Mutating a nanobody against a viral cathepsin

The target was a viral cathepsin from Papilionoidea, possibly a single domain of it: MATSASELKRPFYDVNDAEALFEKFVKDFNKSYKDDADREKHYQAFIKSLHTINELNSRGGSATYGINQFADYTEDEHICCCMNKRSKC

The starting nanobody, numbered sequentially like the target: QVQLVESGGGLVQPGRSLRLSCAASGYTVSLYTIAWYRQAPGKQRELVASIRSSGKTVYADSVKGRFTISRDNGKNTVYLQMNSLKPEDTAVYYCNVAYDDYWGQGTQVTVSS

The two are predicted to dock like this:
Amino acid sequence: MATSASELKRPFYDVNDAEALFEKFVKDFNKSYKDDADREKHYQAFIKSLHTINELNSRGGSATYGINQFADYTEDEHICCCMNKRSKC
Amino acid sequence: QVQLVESGGGLVQPGRSLRLSCAASGYTVSLYTIAWYRQAPGKQRELVASIRSSGKTVYADSVKGRFTISRDNGKNTVYLQMNSLKPEDTAVYYCNVAYDDYWGQGTQVTVSS
Repeated sequence: MATSASELKRPFYDVNDAEALFEKFVKDFNKSYKDDADREKHYQAFIKSLHTINELNSRGGSATYGINQFADYTEDEHICCCMNKRSKC
Repeated sequence: QVQLVESGGGLVQPGRSLRLSCAASGYTVSLYTIAWYRQAPGKQRELVASIRSSGKTVYADSVKGRFTISRDNGKNTVYLQMNSLKPEDTAVYYCNVAYDDYWGQGTQVTVSS
């Protein structure tokens, strides 16, 4: 039952990992959110980023991926970043 | 392989209550952040309430004190109890896992005299 979990990484984060990681991320990158719902949306996006990071790191390539200032970006924020003149957010 | 199915919507008068259900298959709901969203005609989909695997809950300001999100692990289901319903709560309600891009059909809630 835990066969796939034995490989290199975990396909999900338990509550202690994701919540604590997000609290640290918010402090490290000085994140500010409009209200509780906005913070929760970005927390959900952060969880998705953690899964993506884990997937990329599991592929055995030479690159190592980690949490950066964009880890809480929603899909709309990523699209906006690429389209904006500030084509770099 | 993995599905979340919304149910429990309907037409109700202002001030009344409804309970929405989000039944999961392929997920163990206690391991994930599950959230309710809603979308009214002409508006963007917005977060209503979230329950994290820890049991911590988060609510939009517009529903605090009126709506309660809860989880029944035995039935693998997440609920949204909606009390004191107002016409502005009229929307299609969706449940979702935090990192999943799939959206079901939702369940319509209409609050009208």

Every structure and effect reported here came from a computed prediction of the interface, and none was measured.

The first candidate carried D101E, in the nanobody's CDR3. If I had to sum up its predicted effect in a word, it would be worse. Glutamate kept the charge and added reach, but neither version could be placed reliably on the target, so contacts offered no explanation. The starting design remained the parent sequence.

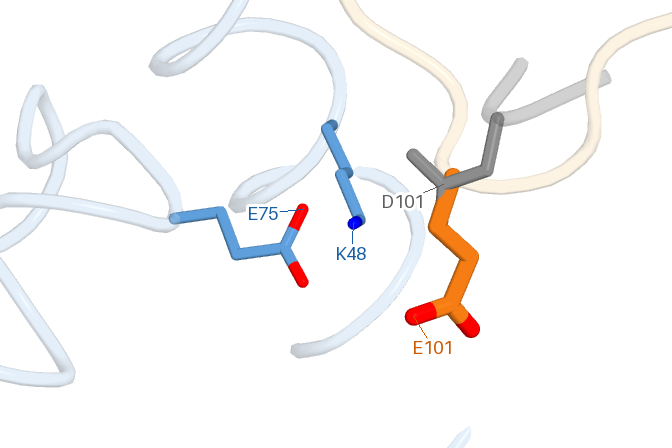
D101E near target K48 and E75, with the old side chain in gray, the new one in orange and target residues in blue. These views use one predicted model apiece and draw its polar contacts as dashes; the description keeps to bonds found in a majority of the models.

When we introduced S53I in CDR2, what we saw was tighter predicted binding. The nanobody now settled into a defined position, with I53 grazing target N16. So light a touch hardly explained the gain, though the branched hydrophobic side chain may have steadied the loop. This candidate became the parent sequence.

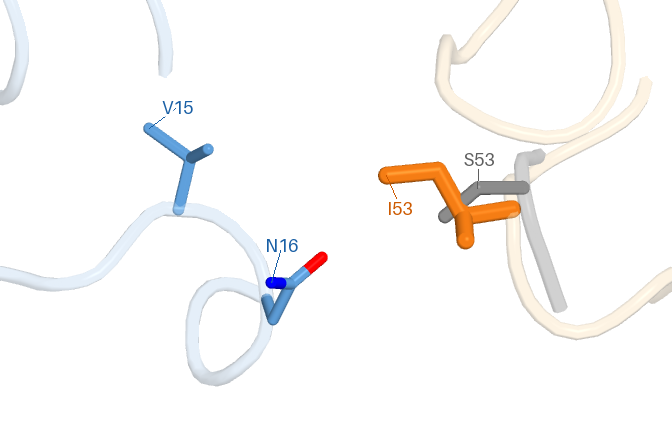
S53I with target V15 and N16.

With S54N, V58R and A98L introduced, the verdict for predicted binding was severe impairment. In the parent, S54 hydrogen-bonded to target E19, V58 rested against target D36 and E40, and A98 lay against target Q44. The candidate had no dependable placement. All the replacements were larger, so crowding was plausible, but none could be singled out.

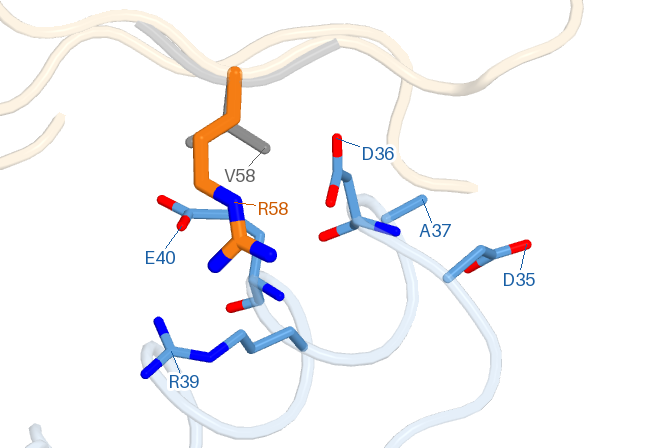
V58R overlaid on the parent's pose, with target D35, D36, A37, R39 and E40.

Summed up briefly, T33D, R52S and Y59D were predicted to be far worse. The parent's R52 lay against target E19 and Y43 and formed salt bridges with E19 and E40. Its T33 skimmed target E40, Y43 and I47, and its Y59 brushed target D36 and A37. Removing a positive charge and adding negative ones beside this acidic patch probably explained why the docking became uncertain.

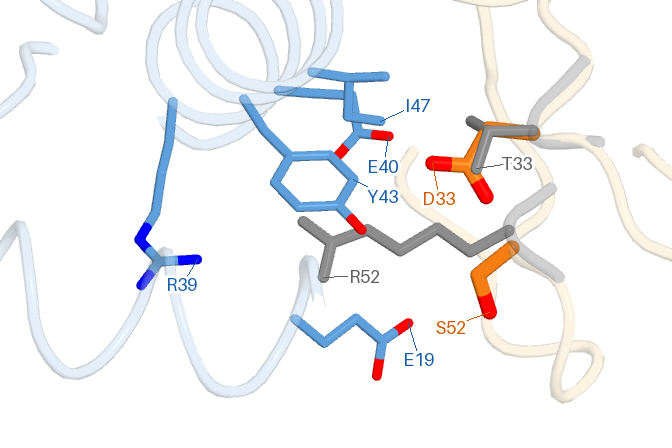
R52S and T33D overlaid on the parent's pose, with target E19, R39, E40, Y43 and I47.

Introducing R52V, I53N and D101E gave much looser modelled binding, with no trustworthy pose. Valine could not replace the salt bridges of R52, and asparagine removed the recently gained isoleucine. D101 had paired with target K48, which glutamate could in principle also do, so the CDR2 mutations were the likelier culprits.

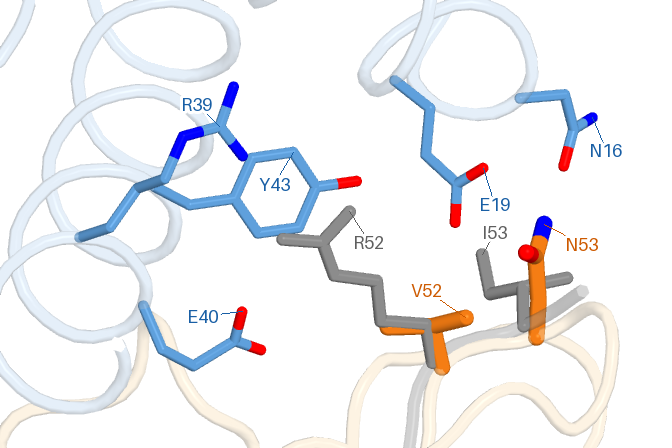
R52V and I53N overlaid on the parent's pose, with target N16, E19, R39, E40 and Y43.

For S50K, Y59W and Y99M, the computed verdict was heavy impairment, and the binding position was no longer clear. The parent's small S50 sat against target E40 and hydrogen-bonded to it, perhaps leaving no room for lysine despite its suitable charge. Methionine lacked the ring that Y99 had laid against target I47, K48 and H51, while tryptophan added bulk at a marginal contact.

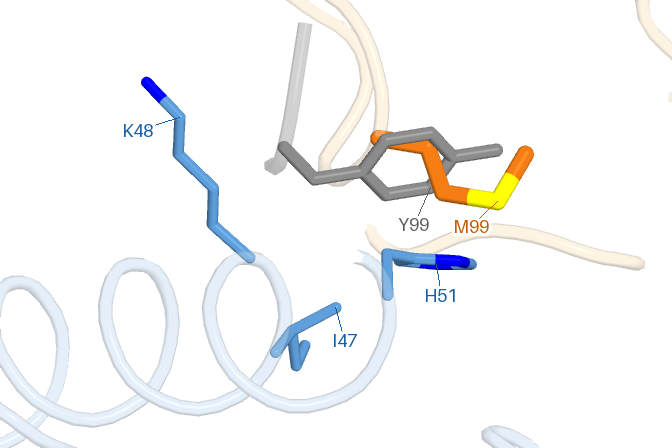
Y99M overlaid on the parent's pose, with target I47, K48 and H51.

My summary of the prediction for T33Q, R52K and A98Y would be much worse. No reliable complex emerged. Lysine kept the charge of R52 but lacked the broad guanidinium group that can bridge neighboring carboxylates. The larger residues at nanobody positions 33 and 98 might also have crowded the target helix carrying Y43 and Q44.

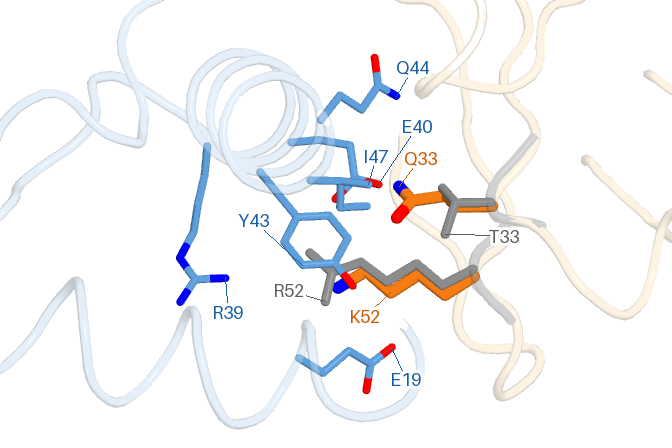
R52K and T33Q overlaid on the parent's pose, with target E19, R39, E40, Y43, Q44 and I47.

When we introduced S50G, S54V and Y59F, predicted binding loosened sharply and the placement became doubtful. Each mutation removed a hydroxyl group, including those that had hydrogen-bonded to target E40 and E19. Losing polar partners for these glutamates was a reasonable explanation, though the individual effects were not separated.

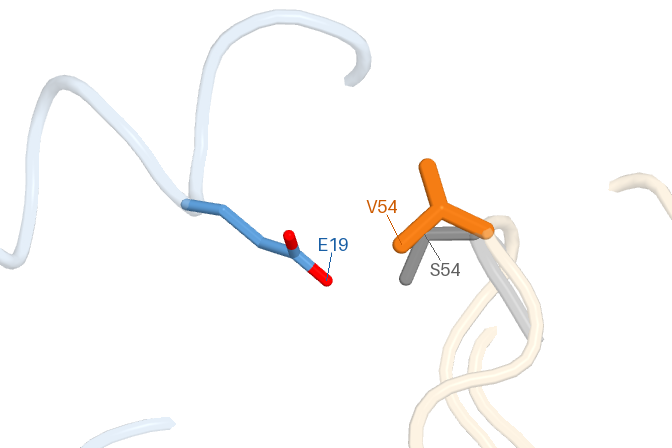
S54V overlaid on the parent's pose, with target E19.

With Y59N, D100P and D101E, the verdict for modelled binding was a large improvement. E101 kept the salt bridge to target K48 and also nestled against it. N59 only grazed target D36, and position 100 made no lasting contact before or after, although proline may have stiffened CDR3. Elsewhere, nanobody Y37 gained contact with target Q44, while Y99 left target I47. D101E alone had hurt the starting design, so either its context had changed or its companions supplied the gain. All three mutations entered the parent sequence.

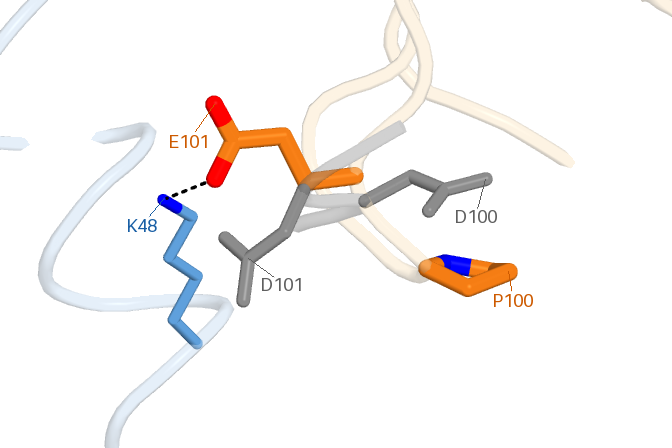
D101E and D100P with target K48.

In short, I53K, K56Y and Y99R were predicted to be far worse, with no settled pose. I53 and K56 had only lightly touched target N16 and E19, respectively, while Y99 had leaned on target K48 and H51. Arginine there would have traded an aromatic face for a positive charge beside a lysine, one possible cause among several.

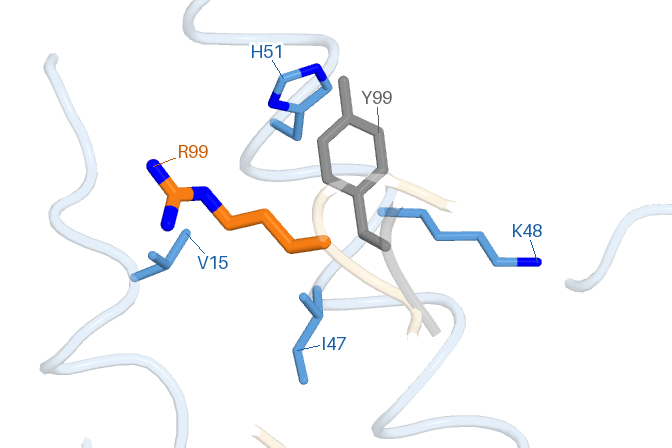
Y99R overlaid on the parent's pose, with target V15, I47, K48 and H51.

Introducing T28P, S54K and V58I produced tighter predicted binding. Nanobody position 54 exchanged its hydrogen bond to target E19 for one to the backbone of N16, so the serine's bond was evidently dispensable. I58 met target D36 and E40 just as valine had, and position 28 in CDR1 still had no steady contact. Nanobody A98 also gained contact with target K48. The three mutations were carried forward together in the new parent sequence.

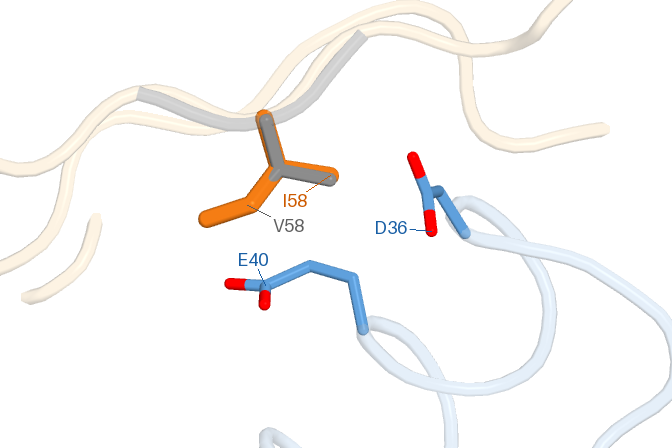
V58I with target D36 and E40.

For A35I in CDR1, the predicted verdict was severe impairment. Alanine had just brushed target Q44, whereas isoleucine pressed against target E40 and the nanobody shifted. Its L31 and T33 gained hydrogen bonds to Q44, but framework residue Y37 lost its contacts with target K41 and Q44, including a hydrogen bond. The extra bulk apparently pushed the nanobody out of a better fit, and the new bonds did not compensate.

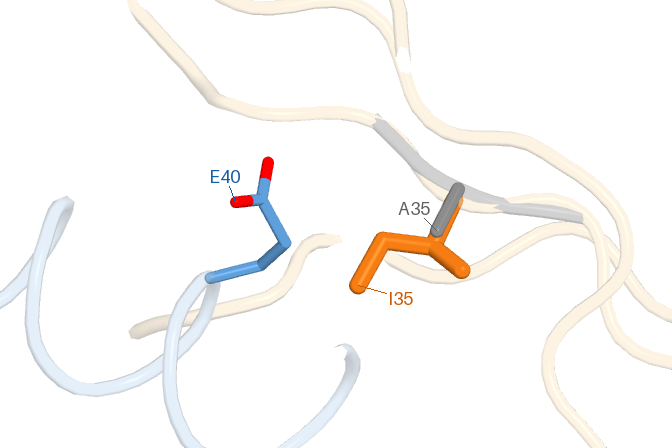
A35I with target E40, the old binder overlaid on the new pose.

If I had to sum up R52K, I53T and A98S, the prediction would be much worse. K52 kept the salt bridge to target E40 but lost the one to E19. T53 gave up the hydrophobic contact that I53 by then made with target V15, and S98 touched target Q44 but no longer K48. Nanobody Y37 and L47 also lost target K41, and N96 lost its hydrogen bond to Q44. Modest substitutions together seemed to have loosened the whole interface.

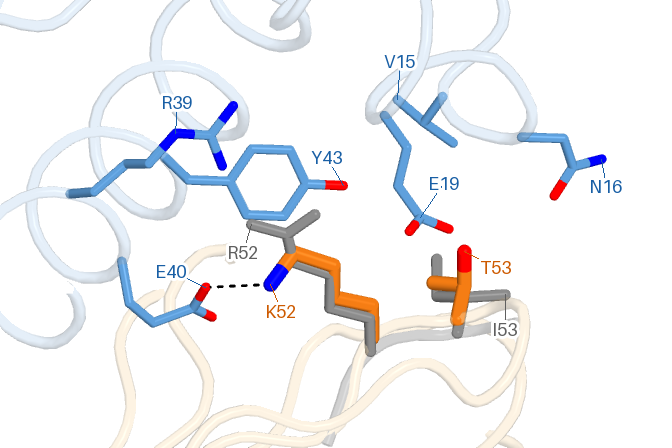
R52K and I53T with target V15, N16, E19, R39, E40 and Y43.

When we introduced Y99F, what we saw was essentially steady predicted binding. Phenylalanine lay against target K48 and H51 as tyrosine had, suggesting that the ring mattered more than its hydroxyl. The parent sequence kept Y99.

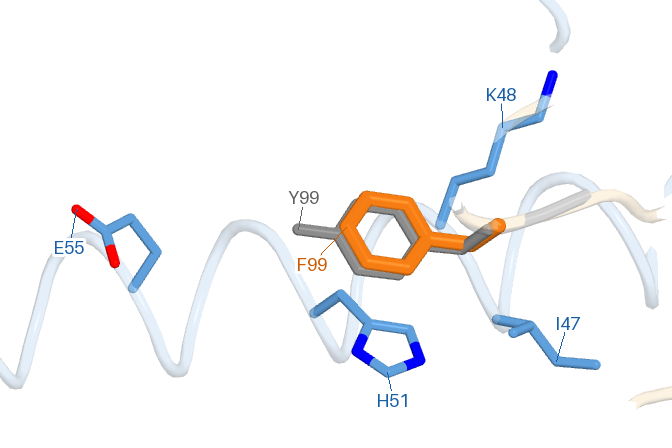
Y99F with target I47, K48, H51 and E55.

With A98S, Y99F and E101W, the verdict for computed binding was major impairment. F99 preserved its contacts and had been neutral alone, which pointed to the other mutations. S98 again lost target K48, and W101 traded the salt bridge with that lysine for contact with target Q44. A larger surface apparently did not make up for the weakened hold on K48.

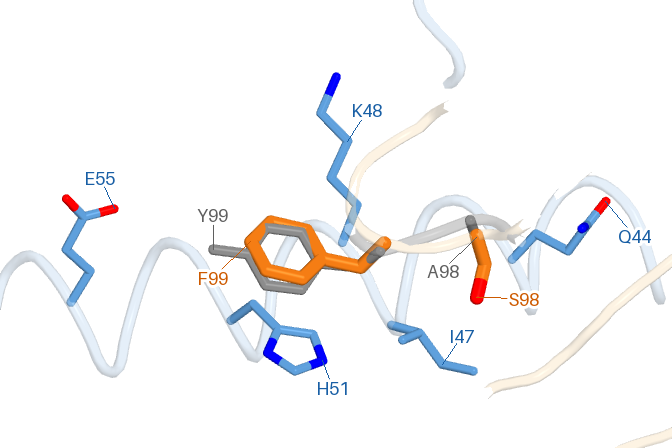
Y99F and A98S with target Q44, I47, K48, H51 and E55.

In a word, R52H was predicted to be worse. Histidine still touched target Y43 and hydrogen-bonded to E19 and E40, but the salt bridges disappeared. Nanobody Y37 and L47 also lost contact with target K41, and Y37 no longer rested on Q44. This single mutation suggested that arginine's charge and reach outweighed the drawback of lying near target R39.

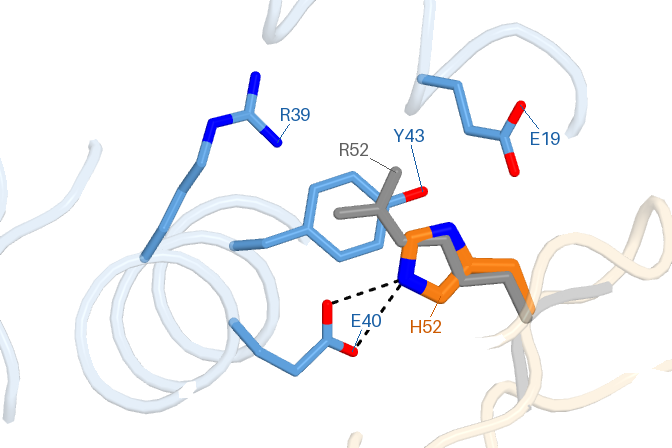
R52H with target E19, R39, E40 and Y43.

Introducing I58V left modelled binding about the same. Both side chains sat against target D36 and E40, so the earlier gain from T28P, S54K and V58I probably owed little to the isoleucine. The parent sequence retained I58.

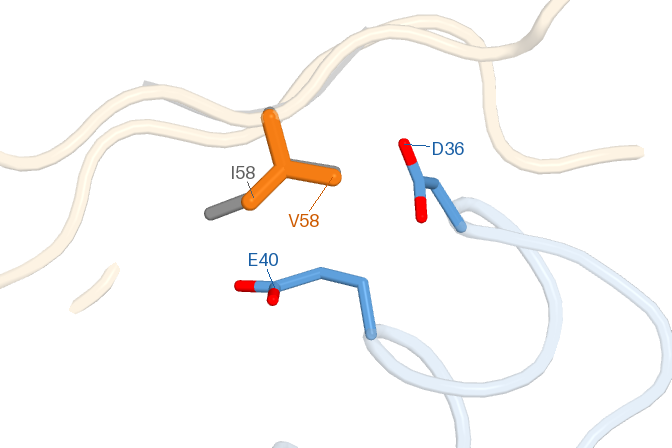
I58V with target D36 and E40.

For R52Y, I58V and P100N, the predicted verdict was severe impairment, and no credible pose remained. I58V had been harmless alone. Tyrosine could not form the salt bridges of R52 to target E19 and E40, and asparagine may have relaxed CDR3, although P100 itself had no steady target contact.

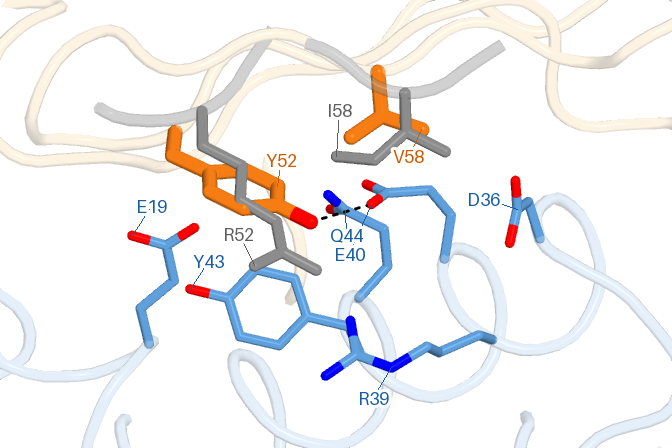
R52Y and I58V overlaid on the parent's pose, with target E19, D36, R39, E40, Y43 and Q44.

The best design combined T28P, S53I, S54K, V58I, Y59N, D100P and D101E. It had a confidently modelled interface and was predicted to bind far better than the start: QVQLVESGGGLVQPGRSLRLSCAASGYPVSLYTIAWYRQAPGKQRELVASIRIKGKTINADSVKGRFTISRDNGKNTVYLQMNSLKPEDTAVYYCNVAYPEYWGQGTQVTVSS

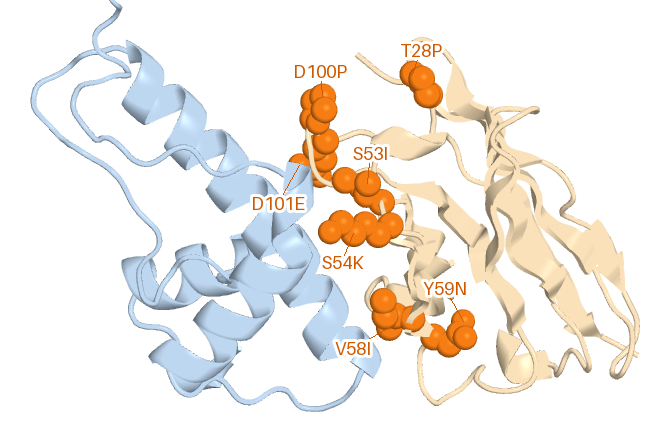
The final complex, with the target in pale blue, the binder in pale orange and the side chains that differ from the start as orange spheres.

Against this largely helical site, the predictions favored arginine at nanobody position 52, bridging target E19 and E40, and isoleucine at 53, against target V15. Around them, the preferred design had S50 hydrogen-bonding to target E40, K54 reaching the backbone of target N16, and either valine or isoleucine at 58. In CDR3, the models favored N96 and a small A98 at target Q44, an aromatic ring at 99 against target K48 and H51, and an acidic residue at 101 paired with K48. The framework contributed too, with Y37 on target K41 and Q44, L47 on target A37, E40 and K41, and K64 paired with target D36.

The predictions disfavored bulk at nanobody position 35 and every candidate that replaced R52. With less certainty, because these mutations came in groups, they also disfavored polar replacements for I53, changes to S50 or A98, loss of the ring at 99 or the charge at 101, and new acidic residues facing target D36 and E40.